A nanobody approaching this site on a DUF6756 family protein, from an unclassified Paenibacillus, faces a mixed surface. Its strands display leucines, isoleucines and aromatic rings beside aspartates and glutamates. The problem is to cover the oily patches without stranding charged groups away from water or a partner.

Target sequence: MDSLSVRAEICASFVDKDYSKLRDIIQDEFIWFIAEDRYDKLWLYEGKTATILQVIPELCRLNEYYLISKKLHWLLCEDHHDMLHLSGQPIIDRWMRYESSNP

Starting nanobody: QVQLVESGGGLVQAGGSLRLSCAASGAPVSRLLNTWFRQAPGKEREFVAAVGGKNGGTTYLPSVKGRFTISRDNAKNTVYLQMSSLKPEDTAVYYCGGLDRRRFNSDDPLMYWGQGTQVTVSS

Co-folded model of the target and the binder:
């Protein structure tokens, strides 16, 4: 890592809350899940992607949460404005392929 | 533009201690999810520690919990990683990261990285 240049990223609406789409897009079996609660406290969980994606819709209002590849190739954040932030070319490429295959 | 600059790496004997610093500019550290990652020779990068929130909640890789402490000094706009009881397995380049927690429809990157600082633990 050498430069502070802008990294690849996109921002997309997630008002539909379609977590099955995330299950298709995220190929990693294990990821980091970081959640910020309403008191700005951070919680970290390392676990199976499928388990994490099942748990997220059941959690009470978090400020935001992050899914991070264990090798730092990509990350994903859902903010409190129903927007999904994707950073890192691998997950952006998979998101774009999914969108073009499922118009 | 956010910039992160690591310092404090070096050569240390097993059992020793070292404190890494990550000086931030362009944003207050309180706005970022501040992280440390490391990459050992021939290995993939792995998460080490994070600190965030107004009150400084922390989390750690299980293998370093109890030996490493991440902290923030908001007045100096600096994040620290205090490493104790160092083992040869801790030898790696350590990278400071900052994830921008308050982005809304911005052209700025979500994640910022420093250049890395080498830590070498000899037996």
């Amino acid at each position: 890592m050498d430069s502070l240049s802008v990294r690849a990223e996109i921002c997309a609406s997630f008002v539909d809350k379609d977590y099955s789409k995330l299950r298709d897009i995220i190929q990693d079996e294990f990821i980091w899940f970081i959640a910020e609660d309403r008191y700005d406290k951070l919680w970290l969980y390392e676990g199976k992607t499928a388990t994490i994606l099942q748990v997220i819709p059941e959690l009470c209002r978090l400020n935001e949460y992050y899914l991070i590849s264990k090798k730092l190739h990509w990350l994903l954040c859902e903010d409190h404005h129903d927007m999904l932030h994707l950073s890192g070319q691998p997950i952006i490429d998979r998101w774009m392929r999914y969108e073009s295959s499922n118009p | 533009q956010v910039q992160l600059v690591e310092s404090g790496g070096g050569l240390v004997q097993a059992g020793g201690s070292l404190r890494l610093s990550c000086a931030a500019s362009g944003a207050p550290v309180s706005r970022l999810l501040n992280t440390w990652f490391r990459q050992a020779p021939g290995k993939e990068r792995e998460f080490v520690a994070a600190v965030g929130g107004k009150n400084g909640g922390t989390t750690y890789l299980p293998s370093v919990k109890g030996r490493f402490t991440i902290s923030r000094d908001n007045a100096k706009n600096t994040v620290y990683l205090q490493m104790s009881s160092l083992k040869p397995e801790d030898t790696a380049v350590y990278y400071c990261g900052g994830l921008d927690r308050r982005r809304f429809n911005s052209d700025d990157p979500l994640m910022y990285w420093g250049q890395g600082t080498q830590v070498t633990v000899s037996s």

Every structure and binding outcome here is computed, and none is measured. Residues are numbered sequentially along each chain, not by an antibody scheme, and edits always refer to the binder.

## Step 1: CDR2 and CDR3

Binder Asn55 grazes target Tyr39, while binder Leu110 rests on target Leu75 and hydrogen-bonds through its backbone to Glu9. What does N55Q + L110E do to the starting design?

Prediction: Binding is reduced, and no reliable bound arrangement emerges. A carboxylate probably suits the oily Leu75 poorly, though the two edits cannot be separated.

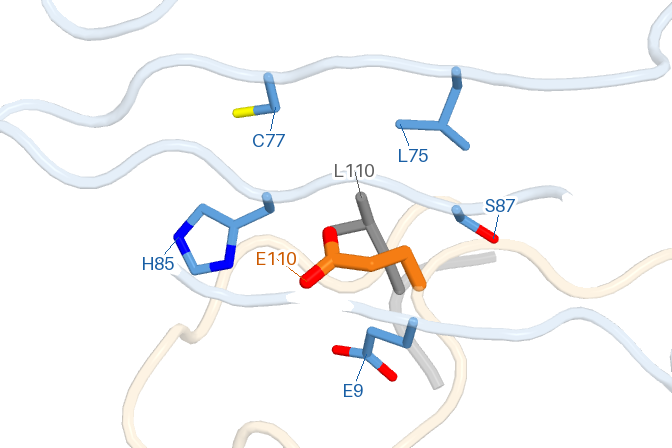
L110E near target Glu9, Leu75 and His85, with the old side chain gray, the new one orange and target residues blue. Throughout, dashed lines are the polar contacts of just the one model drawn; the discussion ignores those that don't recur across predictions.

## Step 2: A glycine and an arginine

Binder Gly52 lies lightly against target Asp40 and Leu42, and binder Arg101 forms a salt bridge with target Glu36. How does G52F + R101K fare?

Prediction: The variant is a poorer predicted binder, with an uncertain placement. Phenylalanine may crowd the site, or lysine may keep the charge but miss arginine's hydrogen-bonding geometry.

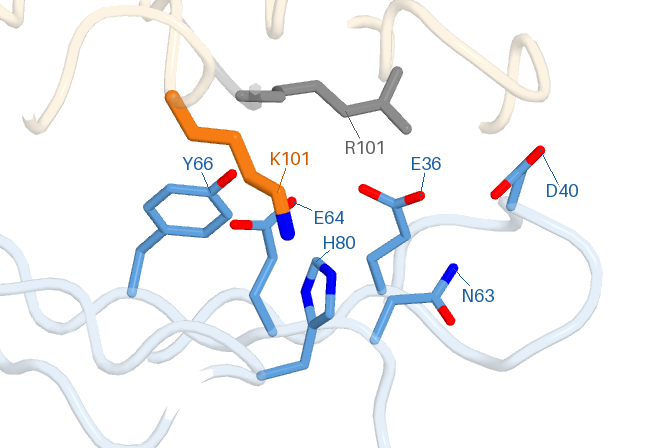
R101K, laid onto the earlier design's pose, near target Glu36, Asp40 and Glu64.

## Step 3: Redistributing bulk

Binder Leu33 contacts target Leu42 and Tyr66, and binder Leu99 contacts target Tyr66 and Leu75. Binder Phe104 and Ser106 only brush target Asp79 and Glu9, respectively. What follows from L33W + L99S + F104L + S106F?

Prediction: Predicted affinity falls, and the complex is not modelled convincingly. Tryptophan may overfill one hydrophobic position while serine underfills another, but no edit is tested alone.

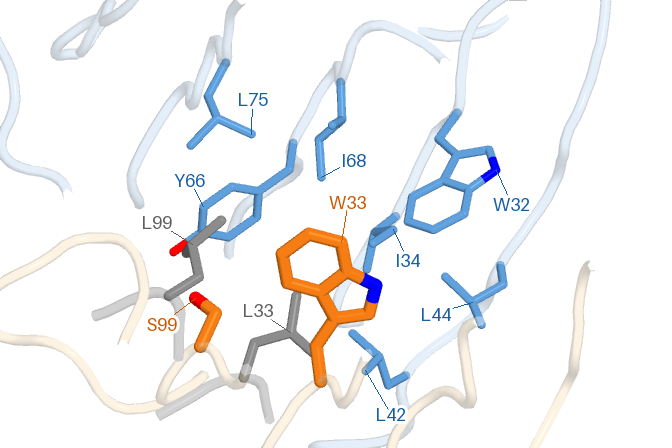
L33W + L99S among target Leu42, Tyr66, Ile68 and Leu75.

## Step 4: Adding charges

Binder Leu33 still sits against target Leu42 and Tyr66, with binder Ser106 just reaching target Glu9. What about L33R + S106D?

Prediction: The pair is predicted to be severely damaging, leaving no dependable pose. Arginine would bring charge onto a hydrophobic patch, and aspartate could repel Glu9.

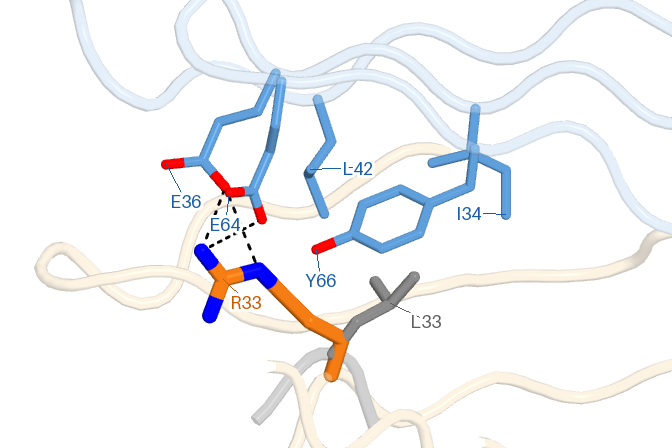
L33R near target Ile34, Glu36, Leu42 and Tyr66.

## Step 5: Acid to amide

Binder Asp100, in CDR3, makes no lasting contact with the target. Does D100Q matter?

Prediction: Binding is improved, and this becomes the best design so far. Gln100 finds no regular partner either, while binder Tyr95 and Trp113 let go of target Met1 and Leu72, respectively. The contacts do not explain the gain; shedding a negative charge near an acidic surface might.

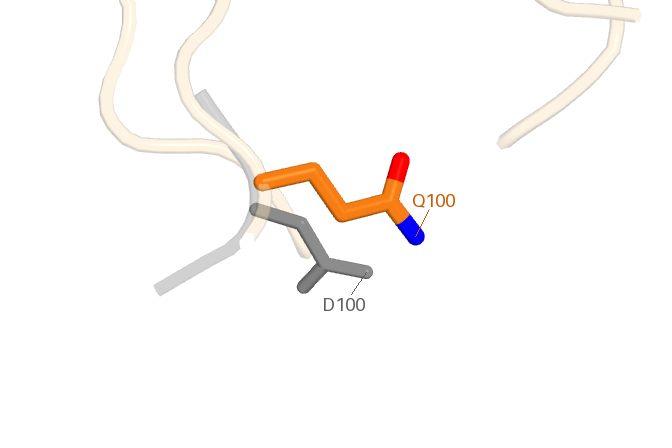
D100Q, with no target residue close enough to be drawn.

## Step 6: Two hydroxyl groups

Binder Thr58 skims target Leu42, and binder Ser106 now has no consistent partner. What does T58G + S106I change?

Prediction: Binding is essentially unchanged, so neither edit is kept. Gly58 loses touch with the target, Ile106 meets target His85, and binder Tyr112 reaches target Ser5. These additions may be too peripheral to count.

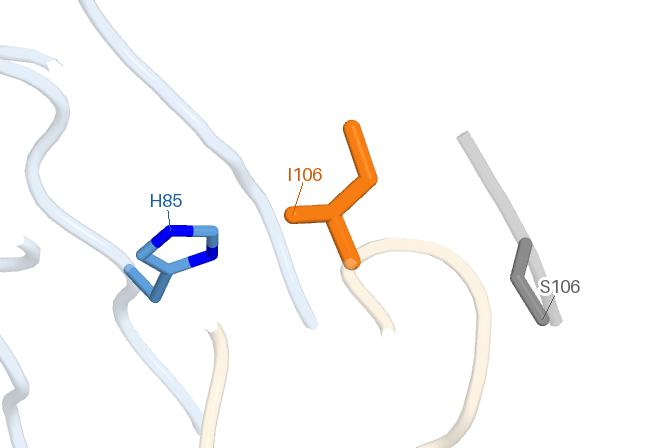
S106I beside target His85, with the old binder laid onto the new pose.

## Step 7: A longer acid

Binder Asp108 makes glancing contact with target Glu9. What is the effect of D108E?

Prediction: The edit is expected to reduce affinity. Glu108 still only brushes Glu9, and binder Leu33, Tyr95 and Trp113 actually gain contacts. The interface offers no clear explanation, though the longer acid may disturb the loop.

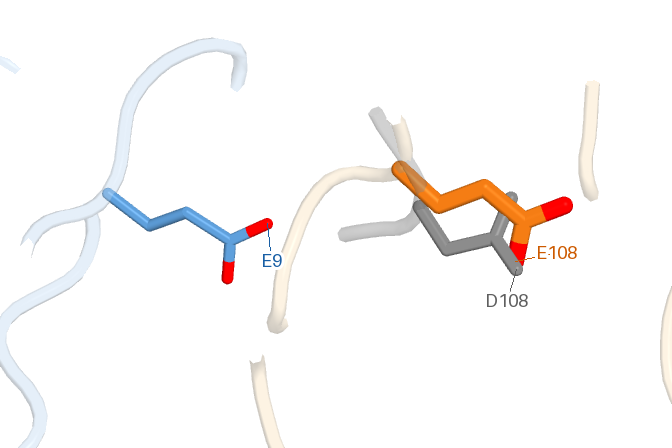
D108E beside target Glu9.

## Step 8: Exchanging polar and oily groups

Binder Thr59 lies on target Leu42 and Leu44, and binder Leu110 on target Leu75, His85 and Ser87. Binder Arg102 grazes target His80 and His85, while binder Phe104 has no stable partner. How does T59M + R102L + F104Y + L110N compare?

Prediction: This is a poorer predicted binder, and its pose shifts. Met59 trades target Leu42 for Trp43. Leu102 meets target Cys77 and Asp79, with a backbone hydrogen bond to Tyr66, while Tyr104 stays unengaged. Asn110 hydrogen-bonds to target Ser87 but leaves Leu75. The new contacts may not repay the lost hydrophobic ones.

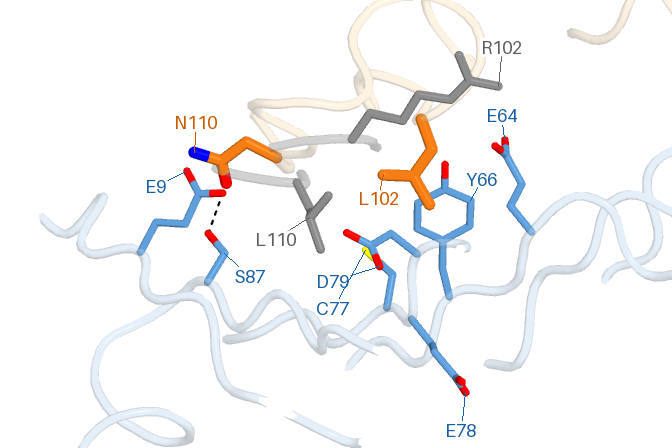
R102L + L110N near target Tyr66, Cys77, Asp79 and Ser87, with the old binder laid onto the new pose.

## Step 9: Moving an aromatic ring

Neither Phe104 nor Ser106 of the binder holds a persistent target contact. What does F104L + S106W achieve?

Prediction: The pair is predicted to be tolerated, without benefit, and is set aside. Leu104 remains free, Trp106 touches target Cys11, and the backbone of binder Gln100 hydrogen-bonds to target Tyr66. As in step 6, a new contact at position 106 brings no evident reward.

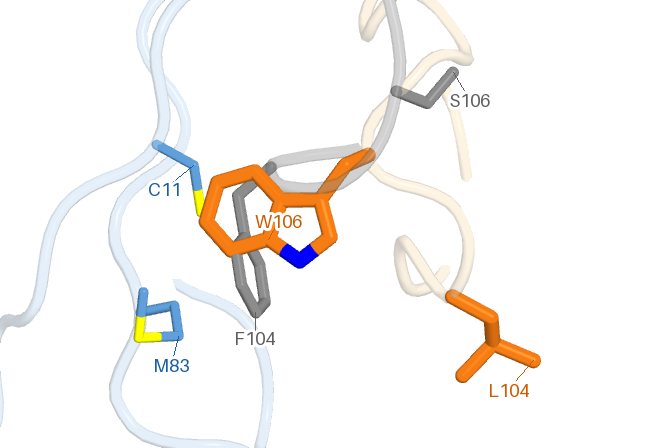
F104L + S106W with target Cys11 and Met83, the old binder laid onto the new pose.

## Step 10: Two CDR2 glycines

Binder Gly52 and Gly57 both brush target Leu42, and Gly57 also skirts Asp40. What happens with G52N + G57A?

Prediction: Predicted affinity rises sharply, and both edits join D100Q in the best design so far. Asn52 hydrogen-bonds to target Glu36 and rests against Leu42, while Ala57 keeps the same light contacts. Binder Leu33 reaches target Ile34, and binder Glu44 forms a salt bridge with target Lys70. Asparagine seems well matched to a boundary between acid and oil, but replacing either glycine could also steady the loop.

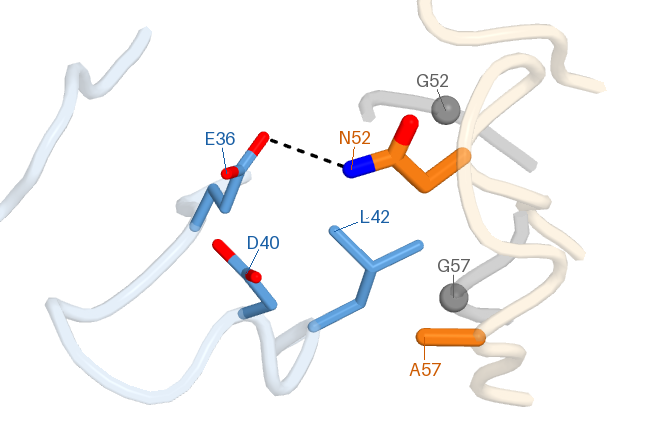
G52N + G57A near target Glu36, Asp40 and Leu42.

## Step 11: A ring and a leucine

Binder Phe104 now lies against target Tyr66, Cys77 and Asp79. Binder Leu110 touches target Arg7, Ala8, Leu75 and His85, and shares a backbone hydrogen bond with Val6. How does F104L + L110R fare?

Prediction: Binding is greatly reduced, and the nanobody shifts. Leu104 disengages, while Arg110 turns to target Ser5, bonding to its backbone and abandoning Val6 and Leu75. Arginine probably suits this niche badly. F104L may also cost more than in step 9, because the ring now has contacts to lose.

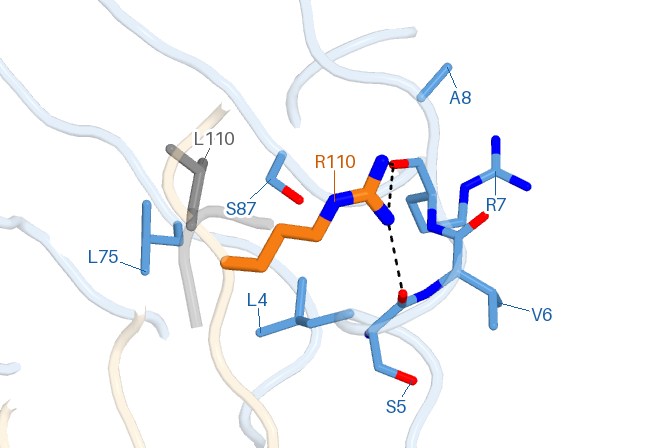
L110R near target Ser5, Val6, Arg7 and Leu75.

## Step 12: Across two loops

Binder Thr59 covers target Leu42 and Leu44, binder Arg101 pairs with target Glu36, and binder Arg103 grazes target Asp79. Binder Leu110 holds its place by target Val6 and Leu75. What comes of T59M + R101Y + R103S + L110Q?

Prediction: The set is expected to reduce affinity steeply, and no credible docking remains. It removes a salt bridge and makes an oily contact polar, but the blame cannot be apportioned.

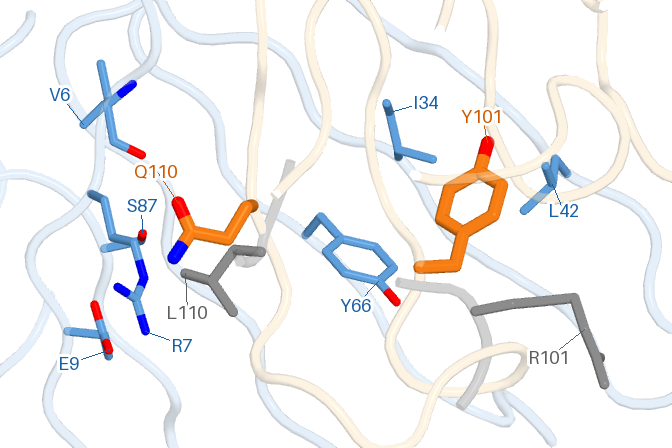
R101Y + L110Q with target Val6, Arg7, Ile34 and Tyr66.

## Step 13: Larger hydrophobic groups

Binder Thr59 contacts target Leu42 and Leu44, and binder Leu110 sits among target Val6, Leu75 and His85. What does T59L + L110F bring?

Prediction: Predicted affinity falls a long way, with a shift in pose. Leu59 adds target Trp43. Phe110 reaches target Glu9, Tyr66 and Cys77 but loses the backbone bond to Val6. Binder Leu33, Phe47 and Leu61 each lose contact elsewhere, so the extra bulk may push the nanobody out of register.

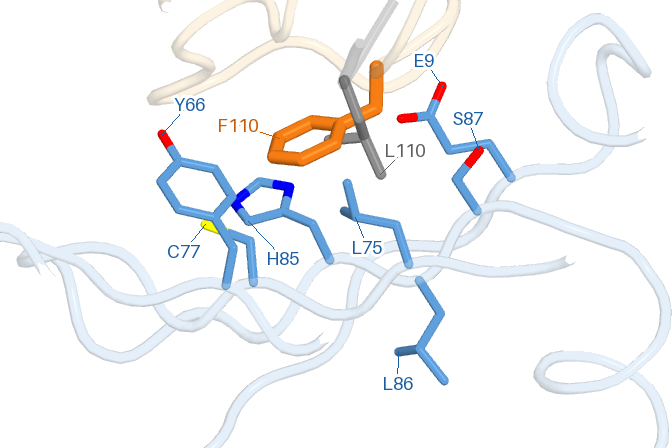
L110F among target Glu9, Tyr66, Leu75, Cys77 and His85.

## Step 14: Position 59 alone

With binder Thr59 spanning target Leu42 and Leu44, what does T59L do by itself?

Prediction: It gives a much poorer predicted binder. Leu59 keeps only Leu44, and framework contacts with target Trp32, Ile34 and Lys70 are lost, although others form. Compact threonine appears to fit better than longer, oilier side chains, consistent with the methionine variants. This edit could account for step 13, leaving the effect of L110F unresolved.

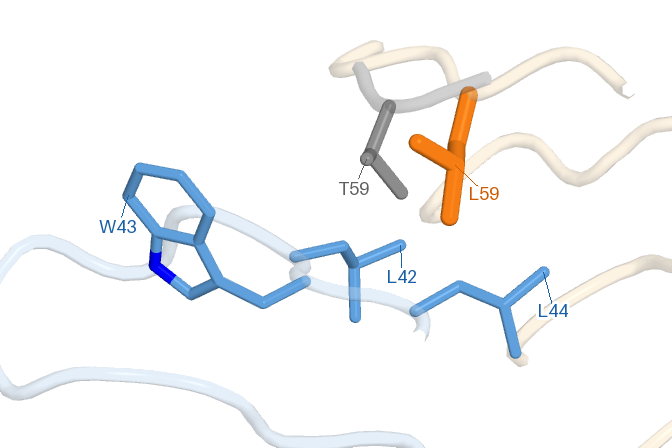
T59L beside target Leu42, Trp43 and Leu44.

## Step 15: All three loops

Binder Pro28 has no settled partner, while binder Asn55 and Arg103 brush target Asp40 and Asp79, respectively. Binder Met111 touches target Leu75 and pairs its backbone with Val6. What results from P28T + N55T + R103P + M111A?

Prediction: The combination is predicted to be advantageous and is carried forward. Thr28 stays unengaged, Thr55 settles against target Asp40, and Pro103 meets target His85. Ala111 gives up Leu75 but keeps the Val6 bond. Binder Leu99 gains target Ile68, and binder Arg102 forms a salt bridge with target Glu64. CDR3 may be better seated, though no single edit can claim the credit.

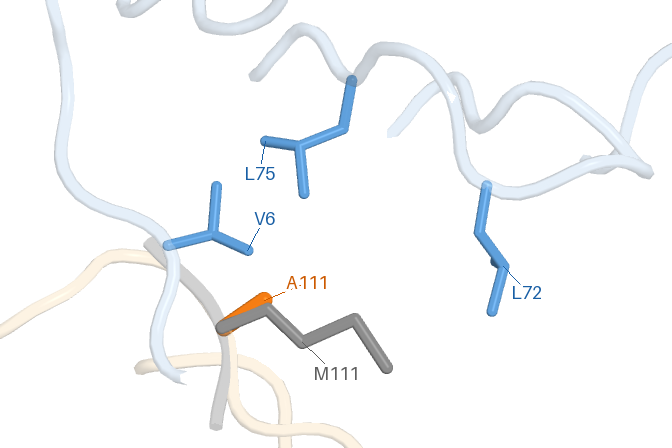
M111A near target Val6, Leu72 and Leu75.

## Step 16: One methyl group

Binder Ala111 shares a backbone hydrogen bond with target Val6. Does A111G make a difference?

Prediction: Binding is reduced. Gly111 loses that bond and only skims target Ser5, Val6 and Leu75, while binder Pro109 and Tyr112 release Ser5. Methionine and alanine both support the backbone pairing, so glycine's flexibility probably loosens it.

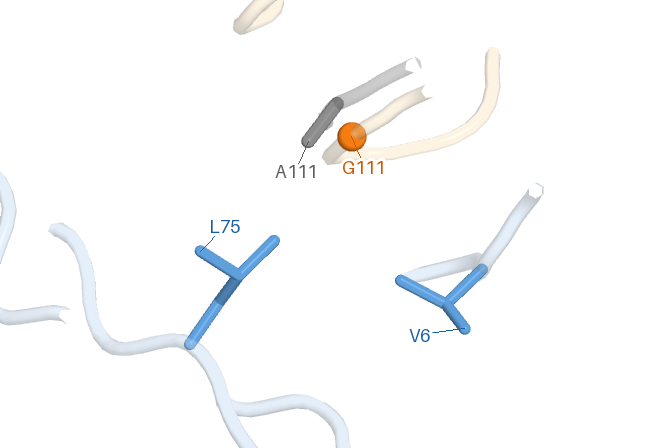
A111G beside target Val6 and Leu75.

## What this target asks of a binder

The best design overall comes from step 15 and carries P28T + G52N + N55T + G57A + D100Q + R103P + M111A. It is a far better predicted binder than the start, with a confidently modelled interface.

Final nanobody: QVQLVESGGGLVQAGGSLRLSCAASGATVSRLLNTWFRQAPGKEREFVAAVNGKTGATTYLPSVKGRFTISRDNAKNTVYLQMSSLKPEDTAVYYCGGLQRRPFNSDDPLAYWGQGTQVTVSS

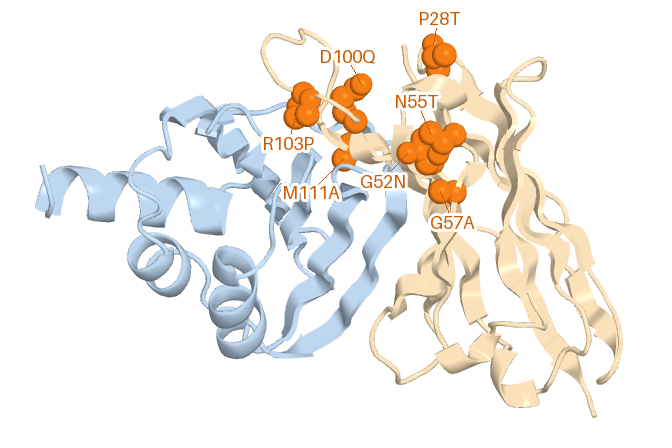
The final complex, with the target pale blue, the binder pale orange and side chains that differ from the start as orange spheres.

The predictions favor closely fitted hydrophobic cover. Binder Phe37, Arg45 and Phe47 lie over target Trp32, Leu33 and Thr59 over target Leu42, Leu99 over target Tyr66 and Ile68, and Leu110 over target Leu75. Along the edge, the backbones of binder Leu110 and Ala111 pair with target Val6, and that of Trp113 with target Leu4.

They also favor complementary partners for the charged rim. Binder Asn52, Arg101 and Arg102 engage target Glu36, Arg102 also meets target Glu64, and binder Glu44 pairs with target Lys70. At binder position 100, neutral glutamine is preferred to aspartate.

Single edits argue against leucine at binder position 59, glutamate at 108 and glycine at 111. Combined edits suggest, less firmly, keeping Leu33, Leu99 and Arg101 and avoiding polar or charged side chains at 110. Extra bulk at 106 shows no predicted benefit.